Engineer: The target is deoxyuridine 5'-triphosphate nucleotidohydrolase, with this sequence: MKMKVMRLPHAEGLPLPAYQTDAAAGFDLVAAIAAETSVTILPGARALIPTGYIFEIPKKMEAQVRPRSGLAIKHGVTVLNSPGTIDADYRGEVSVILINHGNEPFVIARGERIAQMIVAPVTRVKLRETKKIAPTKRGKGGFGSTGIGETPSQASTEAGKSVASVSRKTKTKSPAKKR

The starting minibinder is: GRRRRIVIELEVKDTDEAYRKFRETLKRYPSLRKVKAFVEMLIRENVKNGLVVVITVELPDSRRRQ

Predicted complex (target, then binder):
């Protein structure tokens, strides 16, 4: 799959984003700020940092702007709206909303890897209102409602329920594609 | 050449005030014209959203040449 990218003038001389390995889930975004400048994000503050690129995201796809783990662990810096969803029809510059949860000022120079981008399929649904929802074992439980070391006496043992994770394979759909 | 560090703190939520402060800094340090368009872009994108921006500019020393 190919994705078109347009370089803006303030990104002149910066490398195109690239996957670092064949197995990488995303590619790094760099700060496209002027070479003579740096931007400081004070503790507790946030800033919008340009990446200097416009992406033509393919139909039925989204892009997500996600933090880099190195910035998060070393500096407490993350992408405030992560995952920062970019719709396939967005034609503006991609910018990163960085927030500094750390205790020290964070300085951004030109070309610093400030985030990563992941391109992923989007599933759309049509909602249909109903007055009854099919039950599950989890039910209304969230947030770890079924602790560790379950006790069968706690579980509503089940009326009705899903015996089956019997996965019946009634069809094998082999795509006839060459690899 | 030696380097001079100019710090531009845009701690205002009013874009017009931020531009005004930057223009006064430009008059004091004309060499900032090199980054004028970039700084104005940062003002537009960050200050209109109420964000505080600290920008440091590092330029060669502007003392006279012989």
């Amino acid at each position: 799959m190919k994705m078109k990218v347009m370089r803006l003038p303030h990104a002149e001389g910066l490398p195109l984003p690239a996957y670092q390995t064949d197995a990488a889930a995303g590619f790094d975004l760099v700060a496209a700020i002027a070479a003579e400048t740096s931007v400081t994000i004070l503790p507790g503050a946030r800033a919008l940092i340009p990446t200097g690129y416009i992406f033509e995201i393919p139909k039925k796809m989204e892009a997500q702007v996600r933090p880099r783990s190195g910035l998060a662990i070393k500096h407490g810096v993350t992408v405030l709206n992560s995952p920062g969803t970019i719709d396939a029809d967005y034609r503006g510059e991609v910018s990163v909303i960085l927030i500094n949860h750390g205790n020290e000022p964070f300085v951004i120079a030109r070309g610093e890897r400030i985030a990563q981008m992941i391109v992923a399929p989007v599933t759309r649904v049509k909602l249909r209102e109903t007055k009854k929802i099919a039950p599950t074992k989890r039910g209304k439980g969230g947030f770890g409602s079924t602790g560790i070391g379950e006790t069968p006496s706690q579980a509503s043992t089940e009326a009705g329920k899903s015996v089956a994770s019997v996965s019946r394979k009634t069809k094998t759909k082999s795509p006839a594609k060459k690899r | 050449g030696r380097r001079r560090r100019i710090v531009i703190e845009l701690e205002v939520k009013d874009t017009d005030e931020a531009y005004r402060k930057f223009r006064e800094t430009l008059k004091r340090y004309p060499s900032l014209r090199k980054v004028k368009a970039f700084v104005e872009m940062l003002i537009r994108e960050n200050v209109k959203n109420g964000l505080v921006v600290v920008i440091t500019v590092e330029l060669p020393d502007s003392r006279r040449r012989q």

Analyst: All structures and binding outcomes here are predicted, and none is measured.

Engineer: What happens when the binder takes L42M, R44E and V53I?

Analyst: They are expected to enhance affinity greatly, so all three carry forward. On the binder's second helix, L42 only grazes target V39, L48 and P50, whereas M42 settles against V39. Binder E45 also gains contact with target L48. Position 44 has no stable contact either way, and I53 loses the valine's faint touch on target V39. Flexible methionine may fit this hydrophobic patch better, though its effect is not isolated.

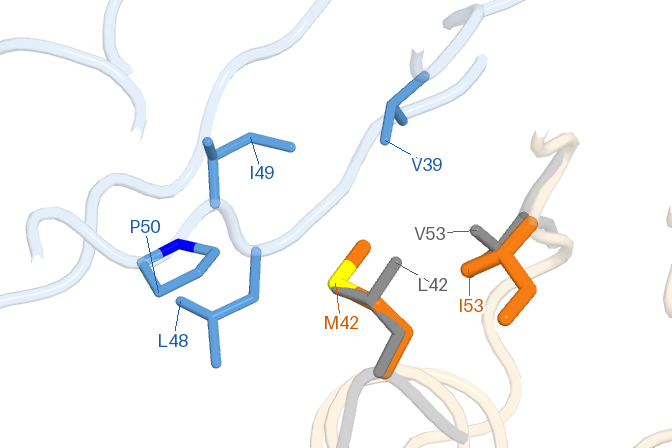
L42M and V53I near target V39, L48, I49 and P50, with old side chains gray, new ones orange and target residues blue. Here and below, any dashes link polar atoms that lie close in one sampled model; a bond that most other predictions lack is treated as absent in the text.

Engineer: Building on that, what about K34R, N46R and L51M?

Analyst: Predicted affinity falls sharply, and the mutations are dropped. Binder R34 turns a packing contact with target E36 into a salt bridge, and the arginine at 46 keeps asparagine's hydrogen bond to the target's L48 backbone. In the binder's loop, M51 holds target R46 but loses A47. That small loss hardly explains so large a decline.

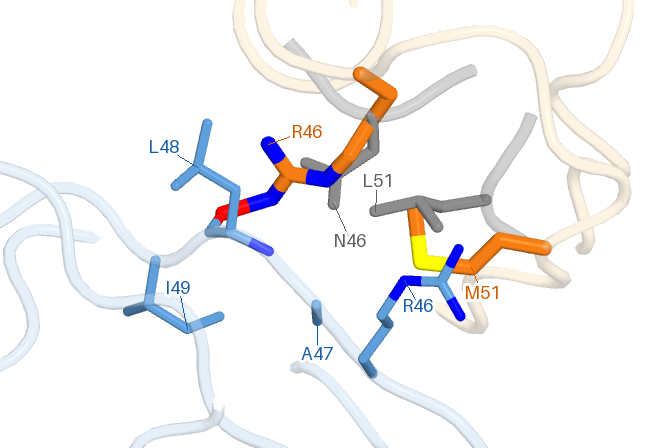
Binder mutations N46R and L51M beside target R46, A47, L48 and I49.

Engineer: How does a design with R28K, M42L and P60S fare?

Analyst: It is expected to reduce affinity, so M42 stays. Leucine at 42 rests on target P50 instead of V39, binder I53 picks up V39, and binder E45 loses target L48. Positions 28 and 60 have no lasting target contact, which makes the reversal at 42 the likeliest cause.

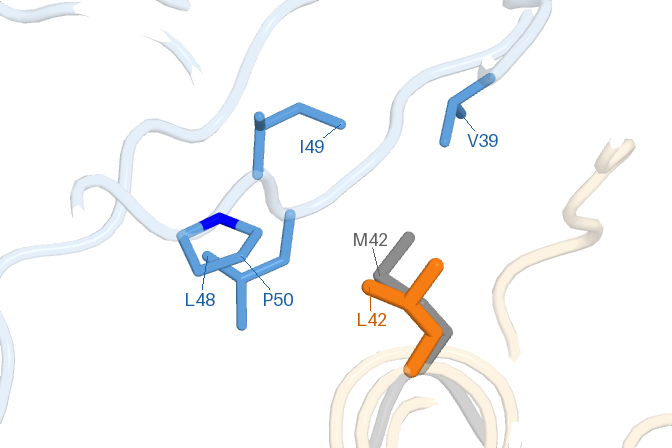
M42L with target V39, L48, I49 and P50.

Engineer: And V35G, M41V and E45D?

Analyst: A large loss of affinity is expected, and the binder can no longer be placed reliably. In the best design so far, V35 meets target T37, M41 meets target H10 and P50, and E45 meets target L48. All three replacements are shorter and less favorable in a helix, so both reach and helix stability may suffer.

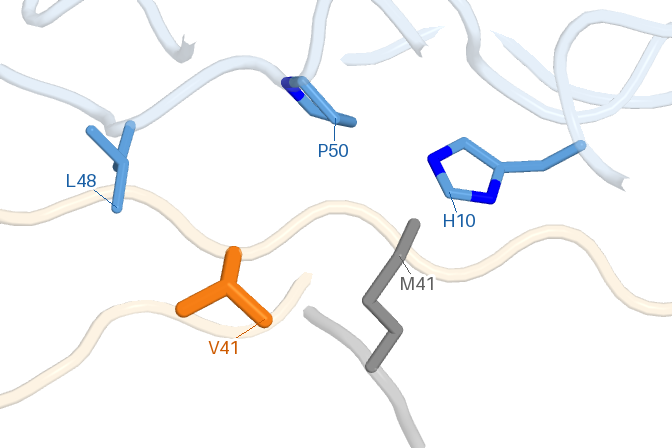
M41V overlaid on the earlier design's pose, near target H10, L48 and P50.

Engineer: What do N46F, T56H and E58V do?

Analyst: They are expected to reduce affinity severely, leaving the binding geometry uncertain. Phenylalanine lacks the amide with which N46 can hydrogen-bond to the target's L48 backbone. T56 and E58, on the binder's second strand, pair with target S38 and E36 through backbone atoms, so the cost of changing their side chains is harder to read.

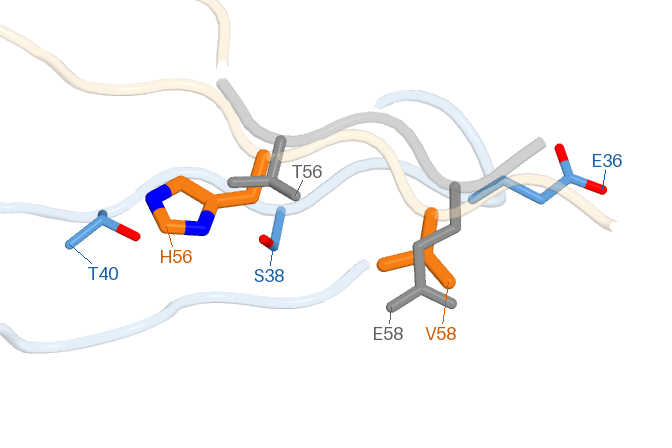
T56H and E58V alongside target E36, S38 and T40.

Engineer: Suppose the mutations are M41A, E45S and E58D.

Analyst: Expected affinity is essentially unchanged, and the best design so far stands. A41 gives up target H10 and P50, S45 only brushes target L48, and D58 retains the backbone hydrogen bond to target E36. This suggests that methionine at 41 and glutamate at 45 contribute little, unless the effects offset one another.

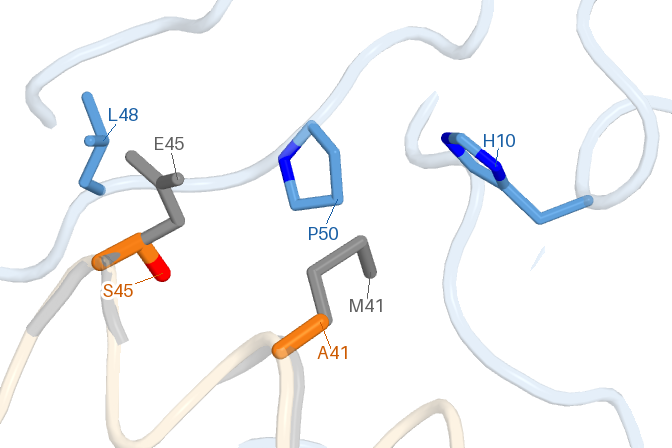
M41A and E45S facing target H10, L48 and P50.

Engineer: What comes of F38Y, I55V and T56K?

Analyst: Affinity is predicted to drop steeply, with no dependable bound arrangement. Binder F38 normally lies against target I33, A34 and T37, while I55 also touches T37 and T56 pairs with target S38. Tyrosine's hydroxyl may be hard to accommodate there, but the smaller residue at 55 or the charge at 56 could matter too.

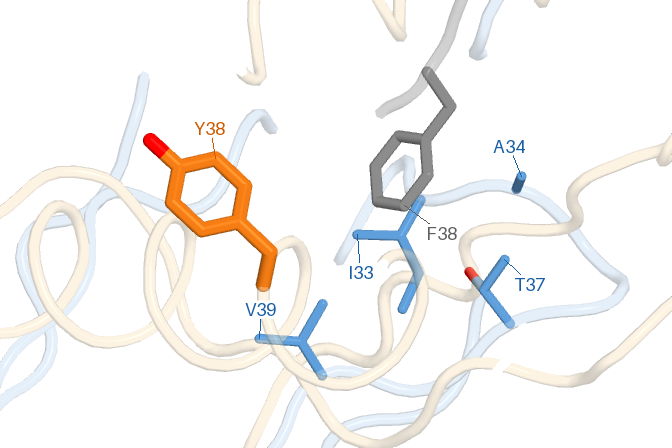
F38Y superimposed on the earlier design's pose, with target I33, A34, T37 and V39.

Engineer: How about L51E, V52W and T56I?

Analyst: That set is expected to reduce affinity substantially. E51 loses leucine's contacts with target R46 and A47 and forms no salt bridge in exchange. W52 reaches target L42, where valine only skimmed target R46. I56 keeps the backbone bond to target S38, but binder V54 stops packing against target T40. Lost nonpolar contact around the loop is a plausible contributor.

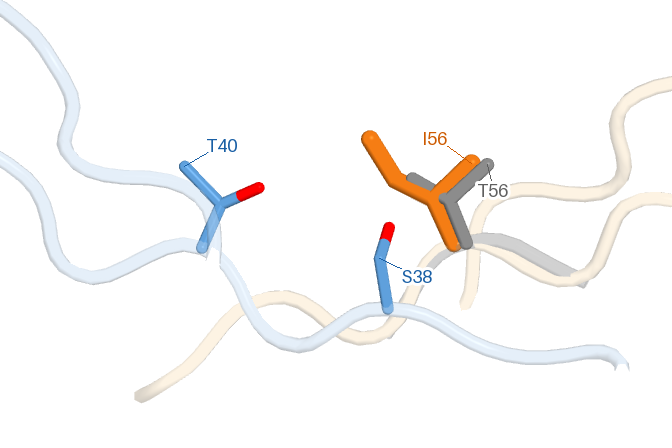
T56I next to target S38 and T40.

Engineer: What is the prediction for L51W, V54L and T56L?

Analyst: Much weaker binding is expected, and the modelled complex is too uncertain to show new contacts. Beforehand, L51 covers target R46 and A47, while V54 and T56 pair with target T40 and S38. Valine and threonine branch at the beta carbon, which favors strands, so two leucines may loosen that pairing. Tryptophan may also crowd the loop.

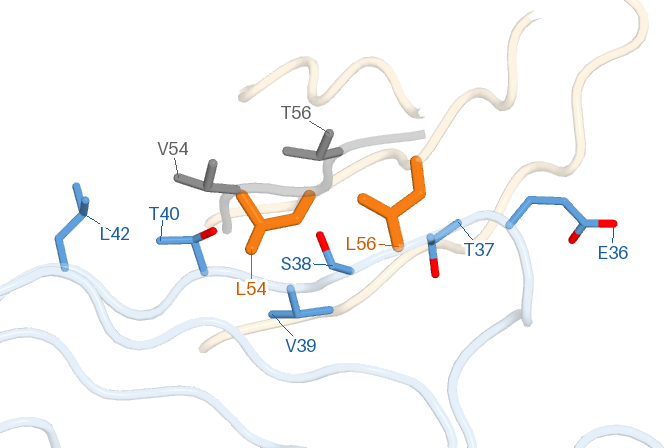
V54L and T56L placed on the earlier design's pose, along target E36 to T40 and L42.

Engineer: And for F38M, L51V and V54F?

Analyst: These are expected to reduce affinity markedly. M38 keeps target I33 and A34 but trades T37 for H10. V51 retains target R46 and loses A47. F54 preserves the backbone bond to target T40, although its side chain rests on target L42 instead. Each position surrenders an existing contact, so none can be singled out.

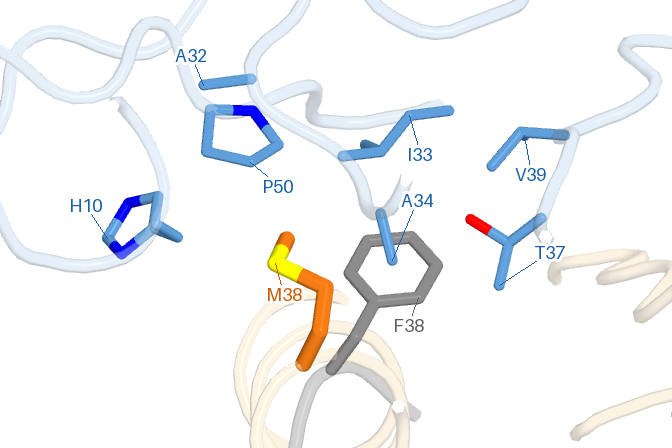
F38M among target H10, I33, A34, T37 and V39.

Engineer: Where do M41Y, N46I and T56S lead?

Analyst: To far lower predicted affinity, without a trustworthy placement on the target. Isoleucine at 46 has no side-chain donor for the target's L48 backbone, and serine removes the branching opposite target S38. Either could hurt, and how tyrosine would suit M41's site by target H10 and P50 is unresolved.

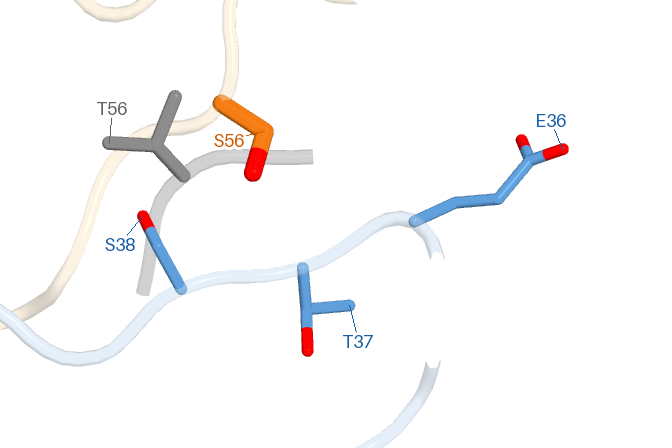
T56S near target E36, T37 and S38.

Engineer: What about M41F, E45L and E58T?

Analyst: This combination is expected to enhance affinity and becomes the best design so far. L45 spans target L48 and P50, where glutamate reached only L48. F41 keeps target P50 while releasing H10, and T58 maintains the backbone bond to target E36. Binder M42 now meets target P50, and binder L51 adds target L48. The likely benefit is fuller hydrophobic coverage of those two nonpolar residues.

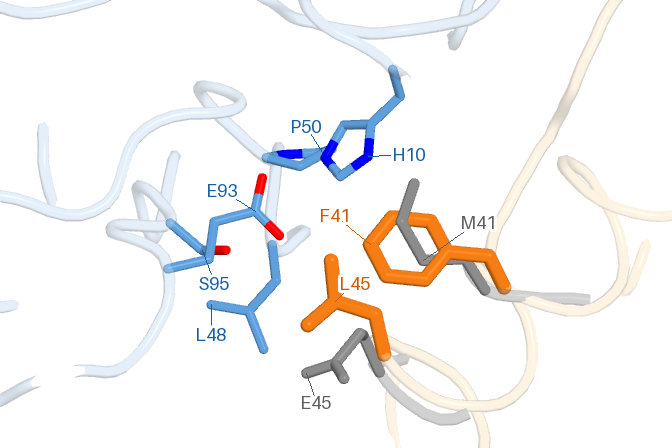
M41F and E45L with target H10, L48, P50, E93 and S95.

Engineer: From that design, what do I6V, L10I and L45E give?

Analyst: They are expected to reduce affinity and are not kept. E45 loses target P50 and scarcely reaches L48. Binder M42 also leaves P50, and L51 loses target A47 and L48, although binder F38 and M42 gain target V39. Positions 6 and 10, on the first strand, make no stable target contact. That points to leucine mattering at 45, though effects on the binder's fold remain possible.

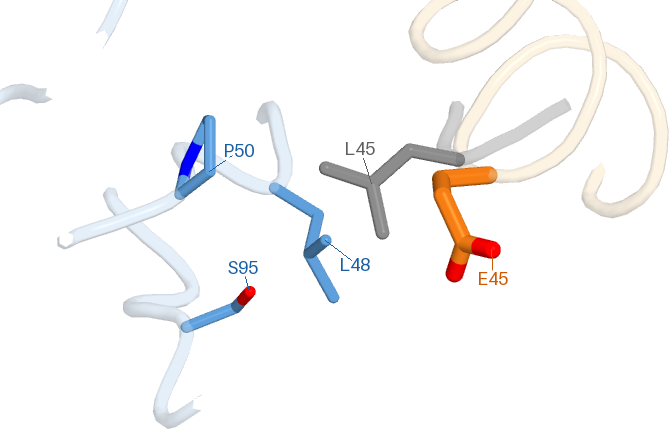
L45E beside target L48, P50 and S95.

Engineer: How do L51I, V52P and V54I compare?

Analyst: Predicted affinity stays about level, so the best design so far is retained. I51 keeps target R46 but loses A47 and L48, and P52 skims R46 much as valine does. I54 preserves both the backbone bond and packing with target T40, and adds target L42. That gain may balance the loop's losses.

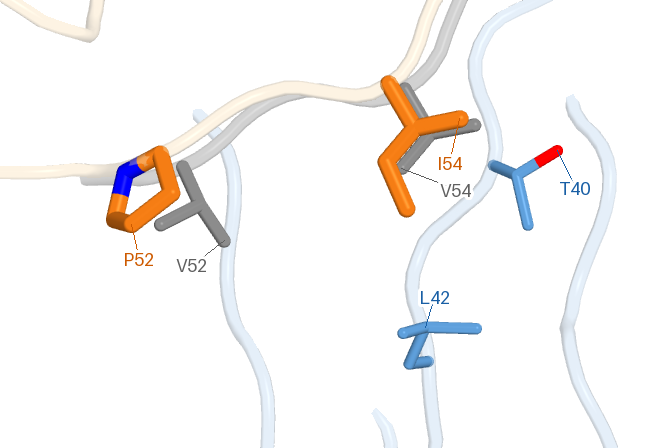
V54I and V52P near target T40 and L42.

Engineer: What if the design takes N49I, V54L and T58H?

Analyst: Affinity is expected to fall a long way. At binder position 49, contact shifts from target L48 to R46 and A47, while binder L51 loses A47 and L48. L54 adds target L42, and H58 gains target T37 as binder V57 loses it. The backbone bonds at 54 and 58 survive. The new side chains may be displacing their neighbors from useful contacts.

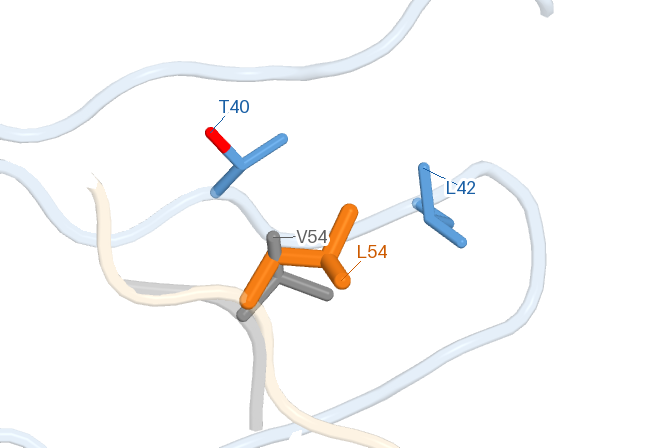
V54L beside target T40 and L42.

Engineer: And V54L together with E11L and V57L?

Analyst: This too is expected to reduce affinity greatly. L54 and L57 keep the valines' contacts with target T40 and T37, respectively, and position 11 stays without a stable contact. Binder I53 gains target A47, but L45 loses target P50 and I55 loses target T37. The longer strand residues may shift how the whole binder sits.

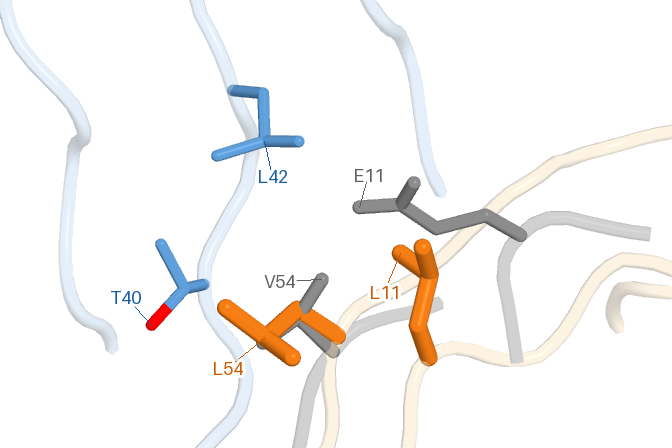
V54L and E11L, shown with target T40 and L42.

Engineer: What follows from K34V, F41R and L51I?

Analyst: Lower affinity is predicted, so these are left out. V34 loses target E36, and I51 again keeps only target R46. R41 hydrogen-bonds to target H10 but abandons the phenylalanine's contact with P50. The new polar bond apparently does not repay the packing lost across these positions.

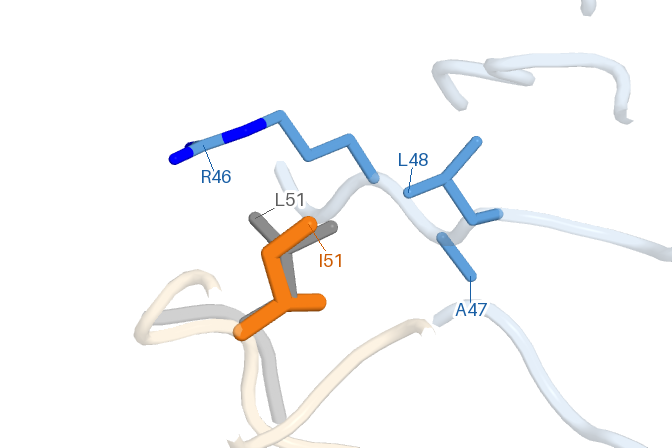
L51I with target R46, A47 and L48.

Engineer: What about E44R, L45E and I53V?

Analyst: Restoring these starting residues is expected to reduce affinity sharply, and no reliable complex emerges. Only L45 has steady target contacts beforehand, with L48 and P50, so a charge there is a reasonable suspect. However, the other design containing L45E suffers less, suggesting that 44 or 53 matters in a way the contacts do not reveal.

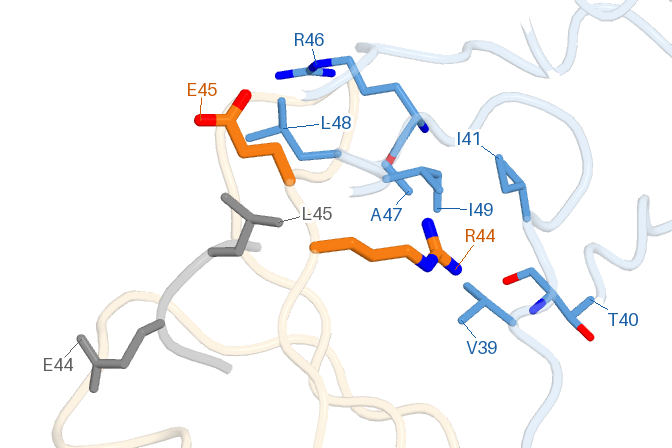
L45E and E44R mapped onto the earlier design's pose, near target V39 to I41 and R46 to I49.

Engineer: Which design is best overall?

Analyst: The one combining M41F, L42M, R44E, E45L, V53I and E58T. It is expected to enhance affinity greatly over the start, and its interface is predicted with confidence. Its sequence is: GRRRRIVIELEVKDTDEAYRKFRETLKRYPSLRKVKAFVEFMIELNVKNGLVIVITVTLPDSRRRQ

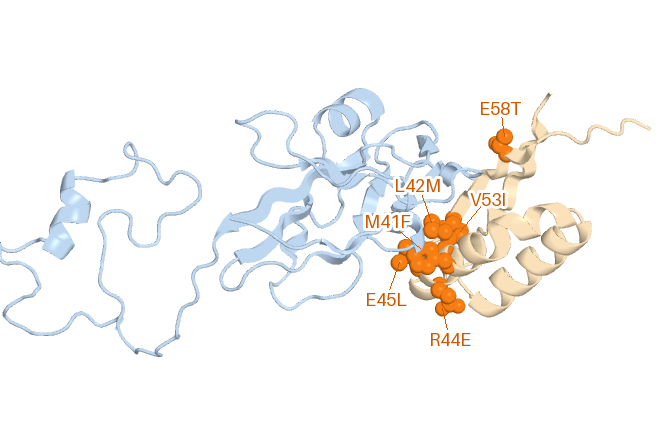
The whole final complex, with the target pale blue, the binder pale orange and side chains that differ from the start as orange spheres.

Engineer: What does this target want from a binder?

Analyst: The predictions favor a largely hydrophobic helix face beside a paired strand. On the helix, F41, M42 and L45 gather around target P50, and L45 also covers target L48. Position 41 seems the least dependent on bulk, since alanine is tolerated in one design. Binder F38 lies against target I33, A34 and T37, with K34 and V35 against target E36. Binder N46 supplies a compact hydrogen-bond donor for the target's L48 backbone, N49 rests on that leucine, and the loop's L51 spans target R46 through L48.

On the strand, binder positions 54, 56 and 58 bond to the backbones of target T40, S38 and E36, while I55 and V57 contact target T37. Beta-branched residues appear to suit it: valine or isoleucine at 54 and threonine at 56. Position 58 accepts threonine, glutamate or aspartate.

The predictions argue against returning L45 to glutamate, putting leucine or phenylalanine at 54, placing a charge or a large ring at 51, and the replacements tried for F38, N46 and T56. New salt bridges or hydrogen bonds do not rescue the designs that lose packing along with them. Because every design changes several residues together, these preferences for single positions remain inferences.